Target, a DUF424 family protein: MFYYKIHESHAGYLIAACDKSICGKTLKSKGLEFHVNPRFYKDKTASPTQMKKLLQIASSANLIGKDVVQLAVDLGLIDKENVIKIQGIPHAQVVVVQL

Starting design, a 91-residue minibinder: SRREILKIEIETIKLVIELAEKRGILPMSDDKKIEISKKELNDIIRKVRKKLPGIDPKIIDAVVKQRAEPYRLMFLNVLKLNLIGLKKMLQ

The site includes an aromatic patch around target F34 and F40, hydrophobic target L32, I84 and I86, and polar target N62, H91 and Q93. It extends to the target's H7 to A11 segment and its tail, V95 to L99. The binder meets it mainly through helices 3 and 4 and the loop joining them. All structures and binding changes here are computed by a model, not measured. Replacements are always in the binder.

## Design 1

What follows from A to K at position 62 and E to D at position 69, both in helix 3?

Computed binding goes up, and this becomes the working design. K62 rests against target L99, which alanine only grazed. D69 keeps glutamate's contacts with target S9 and H10 and adds hydrogen bonds to S9 and the backbone of H10 and A11. The shorter acid may fit this loop better, though either replacement could be responsible.

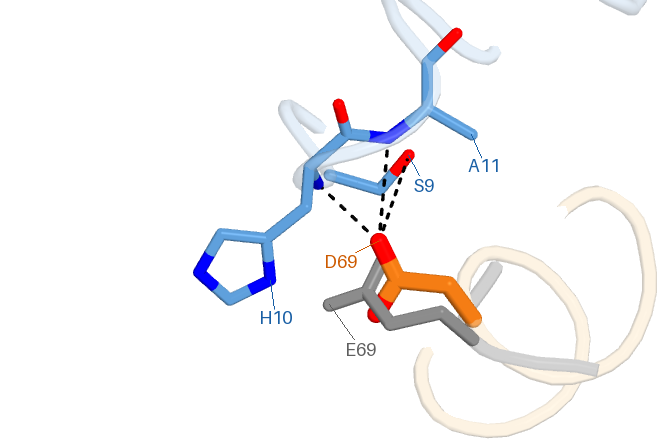
E to D at position 69 beside target S9, H10 and A11, with the old side chain gray, the new one orange and target residues blue. Here and below, any dashes link polar atoms that lie close in one sampled model; the discussion ignores those that don't recur across predictions.

## Design 2

Helix 3 takes P to L at position 70, and helix 4 takes V to I at position 78 and L to W at position 81. How does the design rank?

It ranks far higher, and all three are kept. W81 retains leucine's contacts with target F34, I84 and I86, trades H91 for S29, K30 and L32, and hydrogen-bonds to the E33 backbone. Binder I78 still meets target F34 and F40, while L70 settles against target S9. Tryptophan's broad ring and NH donor offer the likeliest explanation, but are not tested alone.

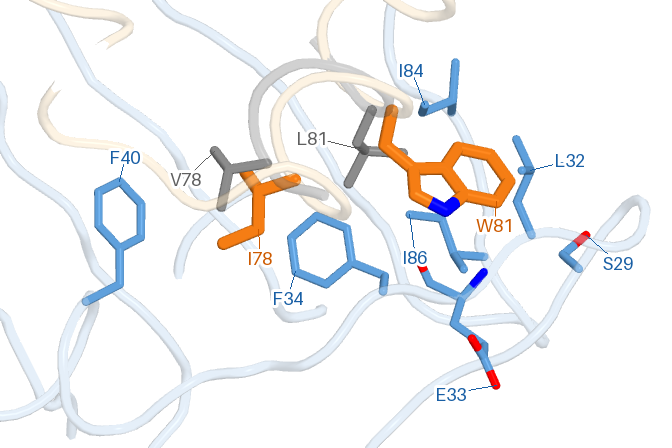
L to W at position 81 and V to I at position 78, among target S29, L32, E33, F34, F40, I84 and I86.

## Design 3

What do W to Y at position 81 and M to S at position 89 do in helix 4?

They are predicted to impair binding greatly, so both are dropped. Y81 hydrogen-bonds to the backbone of target S29 and L32 but loses target I84 and the bond to E33. S89 scarcely reaches target N82, where methionine packed. Both smaller side chains probably cover the surface less well.

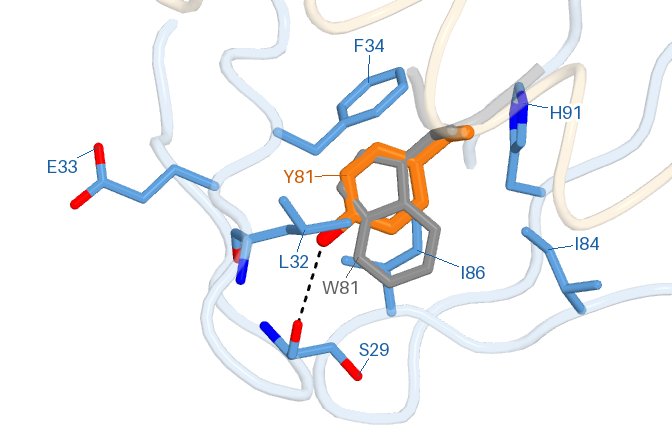
W to Y at position 81, with target S29, L32, E33, F34 and I84.

## Design 4

How does binding respond to L to M at position 73, in helix 3, and F to Q at position 75, in the following loop?

Computed binding goes down, and the working design stands. M73 touches target H7 as leucine did. F75 lay against target N37, R39 and F40, whereas Q75 meets H35 instead. Losing nonpolar cover over target F40 is a plausible cost.

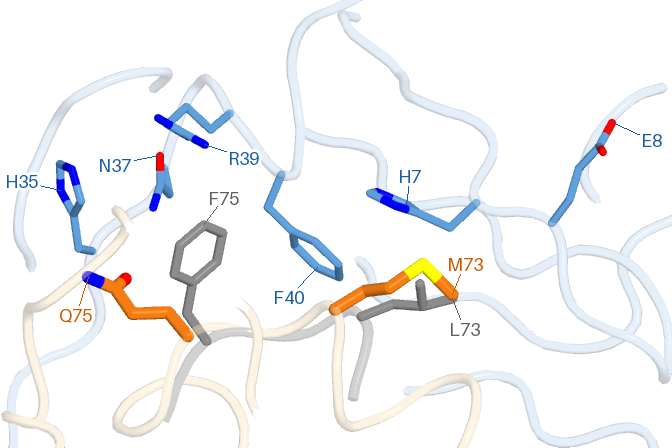
L to M at position 73 and F to Q at position 75, near target H7, H35, N37, R39 and F40.

## Design 5

Consider R to N at position 67 and D to T at position 69 in helix 3, with I to F at position 78 in helix 4. What happens?

The modelled interface deteriorates sharply, and none is kept. N67 loses arginine's hydrogen bond to target S60, and T69 gives up aspartate's hold on target S9 and H10. F78 adds target Y41 to its aromatic neighbours. The lost loop bonds may matter most, though the bulkier ring could also contribute.

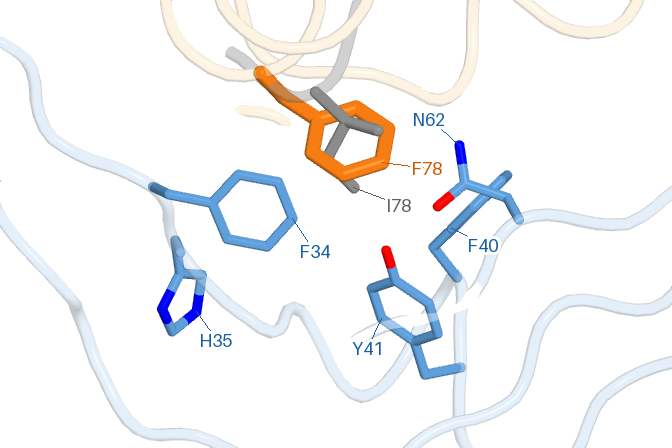
I to F at position 78, beside target F34, F40 and Y41.

## Design 6

What comes of D to M at position 31, in a loop, together with L to G at position 73 and N to I at position 82, in helices 3 and 4?

The design ranks far lower and is set aside. It cannot be placed reliably on the target, so its new contacts are unknown. D31 had little contact to lose. Glycine removes the side chain that met target H7 and may loosen the helix, while isoleucine cannot reproduce asparagine's hydrogen bond to target H91.

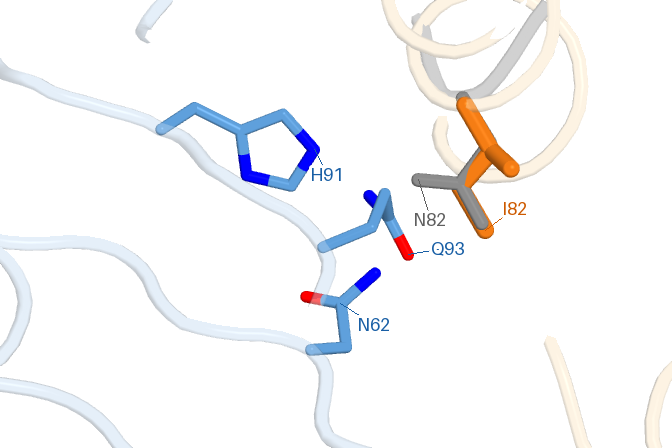
N to I at position 82, with target N62, H91 and Q93.

## Design 7

What if the same sites take D to K at position 31, L to N at position 73 and N to F at position 82?

This is expected to reduce affinity greatly, and the working design stays. K31 makes no lasting contact, and N73 slips off target H7. F82 lies against target Q93 and V95 without asparagine's hydrogen bonds, while binder I78 loses target F34 and binder W81 loses target I84. A bulky ring at this polar spot may unseat helix 4.

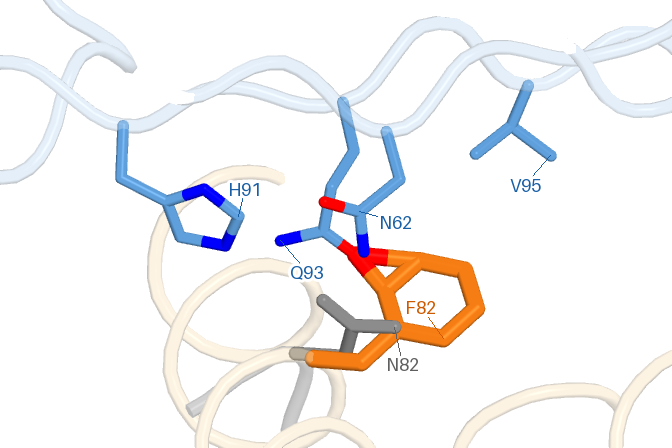
N to F at position 82, near target N62, H91, Q93 and V95.

## Design 8

How do V to W at position 63, in helix 3, and G to Y at position 85, in helix 4, fare?

The pair is predicted to impair binding and is discarded. Where glycine hardly touched, Y85 contacts target N82, I84, A92 and Q93 and bonds to the Q93 backbone. W63, like valine, only skims the tail. However, binder K62, Q66 and I78 lose interactions with target L99, Q98 and F34 respectively, suggesting that the added bulk disturbs the existing fit.

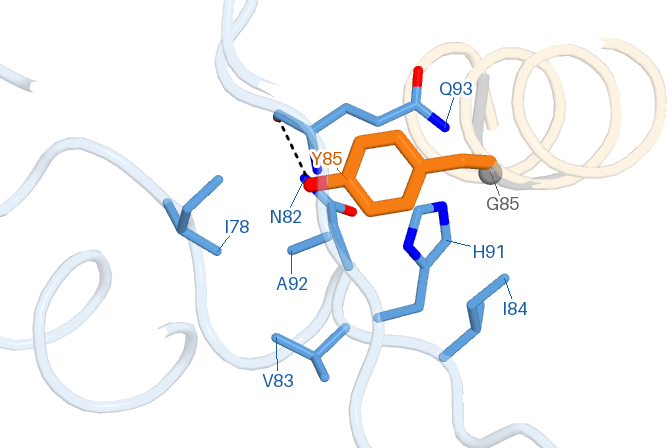
G to Y at position 85, among target N82, I84, A92 and Q93.

## Design 9

Helix 3 receives K to E at position 62 and L to N at position 73, and helix 4 receives L to M at position 86. What is the effect?

Computed binding is about level, so none is adopted. E62 still meets target L99 and N73 still meets target H7, which suggests tolerant positions. M86 packs more closely against target Q93, perhaps offsetting lost interactions with target L14 and H91.

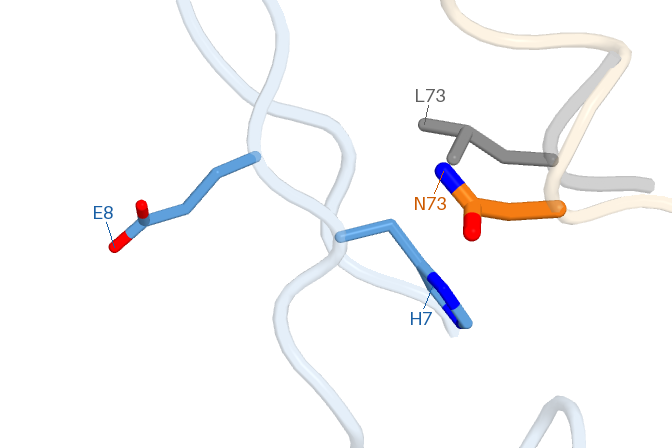
L to N at position 73, beside target H7 and E8.

## Design 10

Where does a design land with E to V at position 9, in helix 1, and F to P at position 75, in the loop before helix 4?

It ranks higher and becomes the working design. V9, like glutamate, only brushes the target's tail. P75 keeps target F40 while releasing N37 and R39, and binder D69 regains bonds to target S9 and A11 while losing one to H10. Proline may stiffen the loop helpfully, but the contacts do not clearly explain the gain.

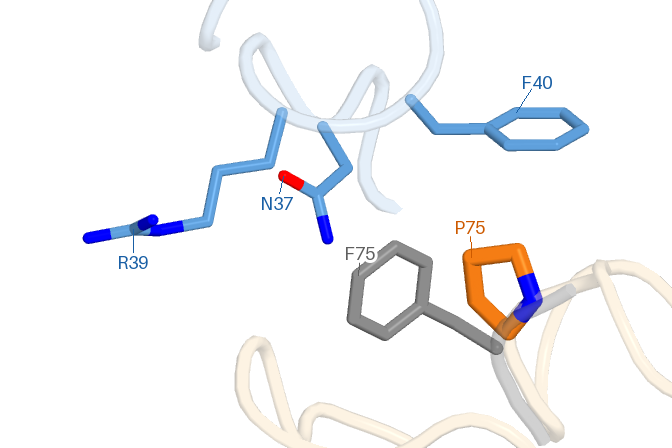
F to P at position 75, with target N37, R39 and F40.

## Design 11

What results from V to E at position 63 and R to S at position 67, both in helix 3?

The modelled interface deteriorates, and neither is retained. In the working design V63 rests on target V97 and R67 hydrogen-bonds to target S60, but neither new residue holds a contact. A charged group probably suits the nonpolar tail poorly, although the two effects are not separated.

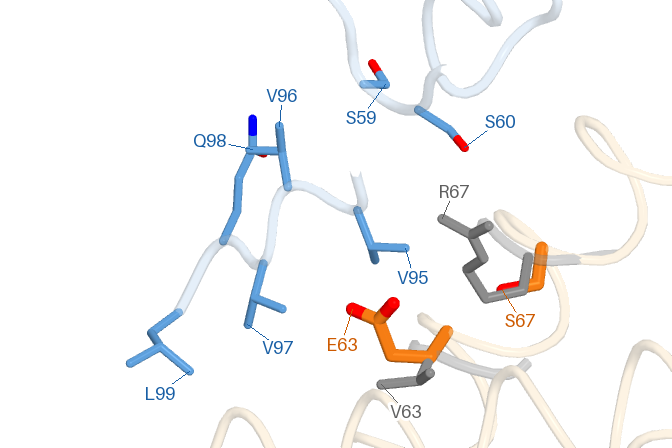
V to E at position 63 and R to S at position 67, near target S60 and V95 to L99.

## Design 12

Take Y to F at position 71, in helix 3, and W to R at position 81, in helix 4. What is predicted?

Computed binding goes down, leaving the working design in place. Neither ring at position 71 engages the target consistently. R81 keeps target L32, F34 and I86 but loses S29, I84 and the E33 backbone bond. A flexible, charged chain seems a poor substitute for a flat ring on this hydrophobic patch.

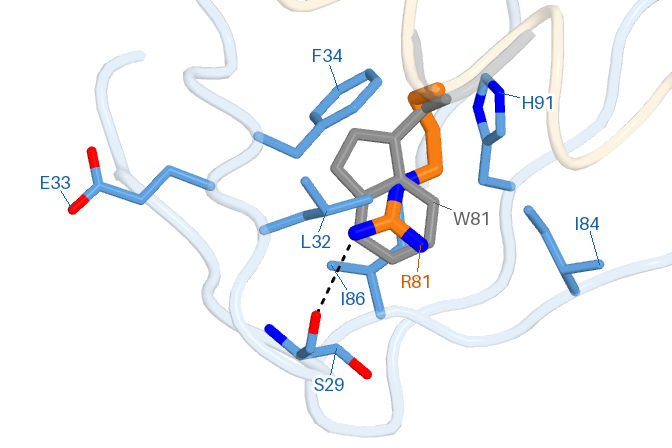
W to R at position 81, among target S29, L32, E33, F34, I84 and I86.

## Design 13

How do R to K at position 72 and L to I at position 73, at the end of helix 3, affect the ranking?

It hardly moves, and they are not carried forward. R72 only grazed target E8 and S9, and lysine finds no stable partner. I73 meets target H7 just as leucine did, so these conservative replacements appear to alter little.

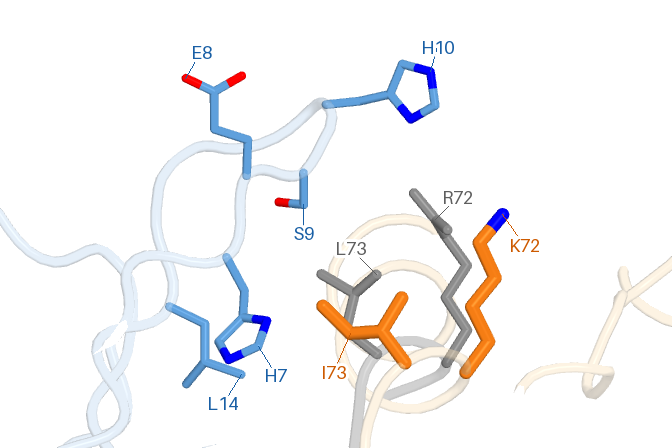
R to K at position 72 and L to I at position 73, beside target H7, E8 and S9.

## Design 14

What happens with D to E at position 30, in a loop, plus K to H at position 80 and N to G at position 82, in helix 4?

The set is expected to reduce affinity substantially and is dropped. E30 exchanges a hydrogen bond to target N37 for contact with R39, and H80 loses target L32. G82 keeps its backbone bond to target Q93, but has no side chain to pack there or bond to target N62. That loss, perhaps with a looser helix, is the likeliest cause.

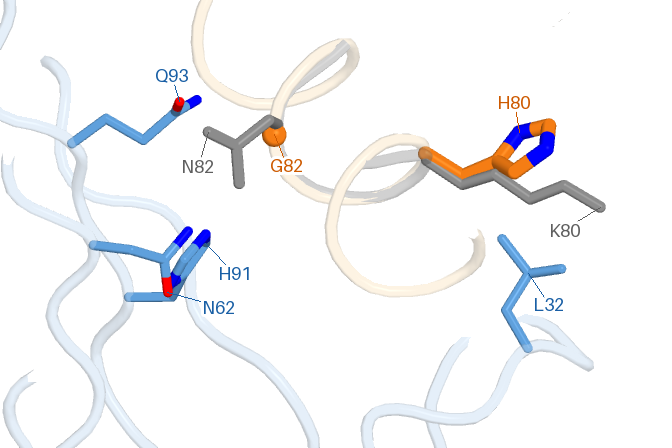
N to G at position 82 and K to H at position 80, with target L32, N62, H91 and Q93.

## Design 15

What if D to E at position 30 is paired instead with L to R at position 73?

Predicted binding is essentially unchanged, and so is the working design. E30 loses the bond to target N37, and R73 leaves target H7 for glancing contacts with E8, S9 and F40. Neither old interaction seems essential, which points to the helix 4 replacements as the trouble in design 14.

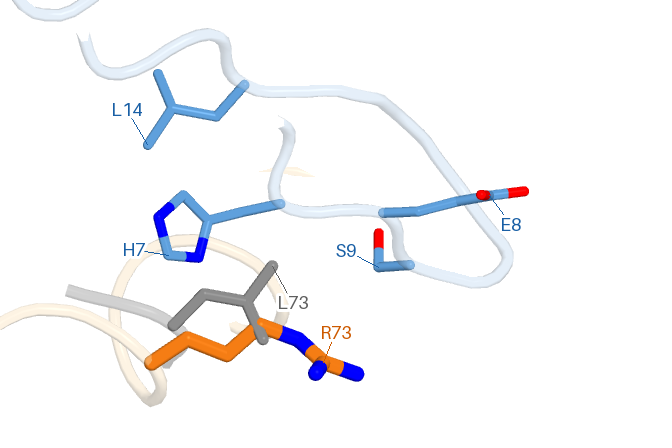
L to R at position 73, near target H7, E8, S9 and L14.

## Design 16

The loops take K to F at position 32 and M to I at position 74, while helix 4 takes N to D at position 77. How does the interface respond?

The modelled interface improves, and all three join the working design. F32 lies against target R39 and F40, where lysine had no regular contact. I74 preserves methionine's packing with target L14 and F40. D77 hydrogen-bonds to the backbone of target H35, which asparagine was only brushing. Both the added aromatic cover and this bond may help.

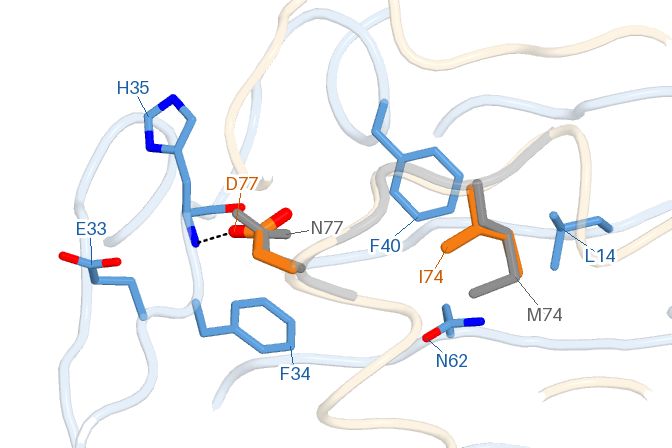
M to I at position 74 and N to D at position 77, among target L14, E33, H35 and F40.

## Design 17

What do K to R at position 62 and R to L at position 67 do in helix 3?

The design ranks about the same and is not adopted. R62 takes over lysine's contact with target L99. L67 gives up the hydrogen bond to target S60 and only skims V95 and V97, so that bond appears dispensable.

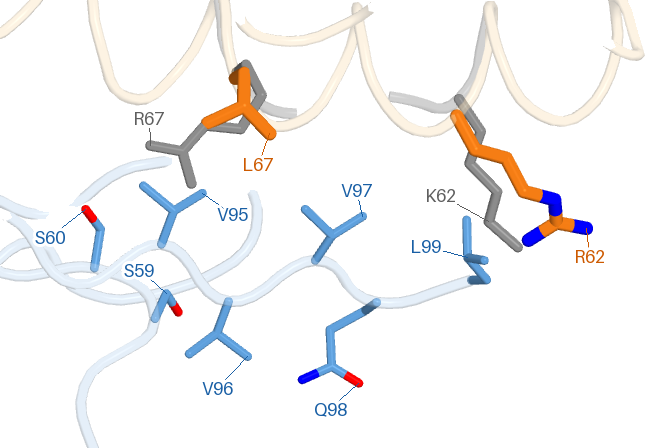
K to R at position 62 and R to L at position 67, near target S60, V95, V97 and L99.

## Design 18

What is the effect of I to V at position 60, in helix 3, and I to V at position 78, in helix 4?

Computed binding holds roughly steady, and the working design remains. Position 60 has no persistent target contact either way. V78 keeps target F34 but loses F40 and Y41, suggesting that a smaller branched side chain is enough here.

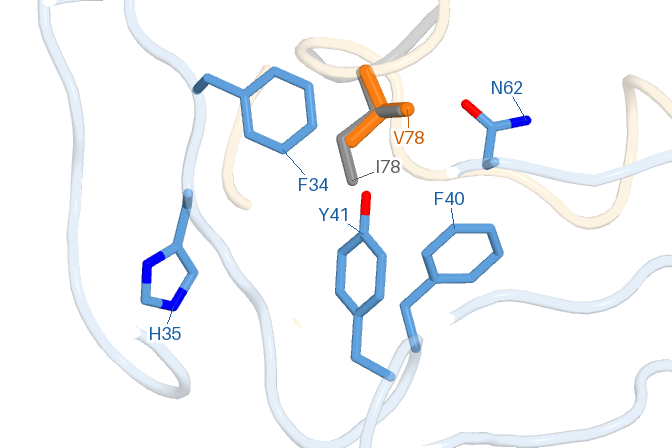
I to V at position 78, beside target F34, F40 and Y41.

## What the target wants

The best overall is design 16: SRREILKIVIETIKLVIELAEKRGILPMSDDFKIEISKKELNDIIRKVRKKLPGIDPKIIDKVVKQRADLYRLIPLDILKWNLIGLKKMLQ

It carries the replacements from designs 1, 2, 10 and 16, ranks far higher than the start, and has a confidently predicted interface.

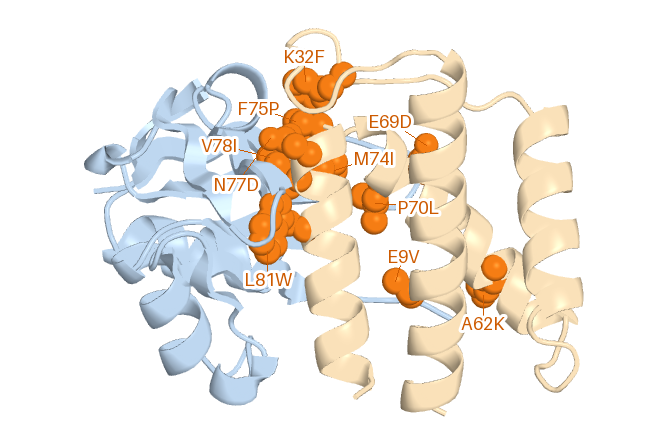
The whole final complex, with the target pale blue, the binder pale orange and side chains that differ from the start as orange spheres.

The predictions favor an interface built on binder helix 4, although replacements always came in groups and individual roles are inferred. Position 81 prefers tryptophan, spanning target L32, F34, I84 and I86 and bonding to the E33 backbone. Position 82 prefers asparagine, facing polar target N62, H91 and Q93. Isoleucine or valine serves at position 78, against target F34.

Around that core, the higher-ranking designs cover target F40 with nonpolar side chains, such as binder F32, I74 and P75, and use short acids, binder D69 and D77, to bond to the target backbone. Binder positions 62 and 73 tolerate varied side chains.

The predictions argue against tyrosine or arginine at binder position 81, and against isoleucine, phenylalanine or glycine at 82. Designs also rank lower with glutamine at 75, with threonine at 69 alongside phenylalanine at 78, with an acid at 63, or with large rings at 63 and 85, where new contacts come at the expense of established ones.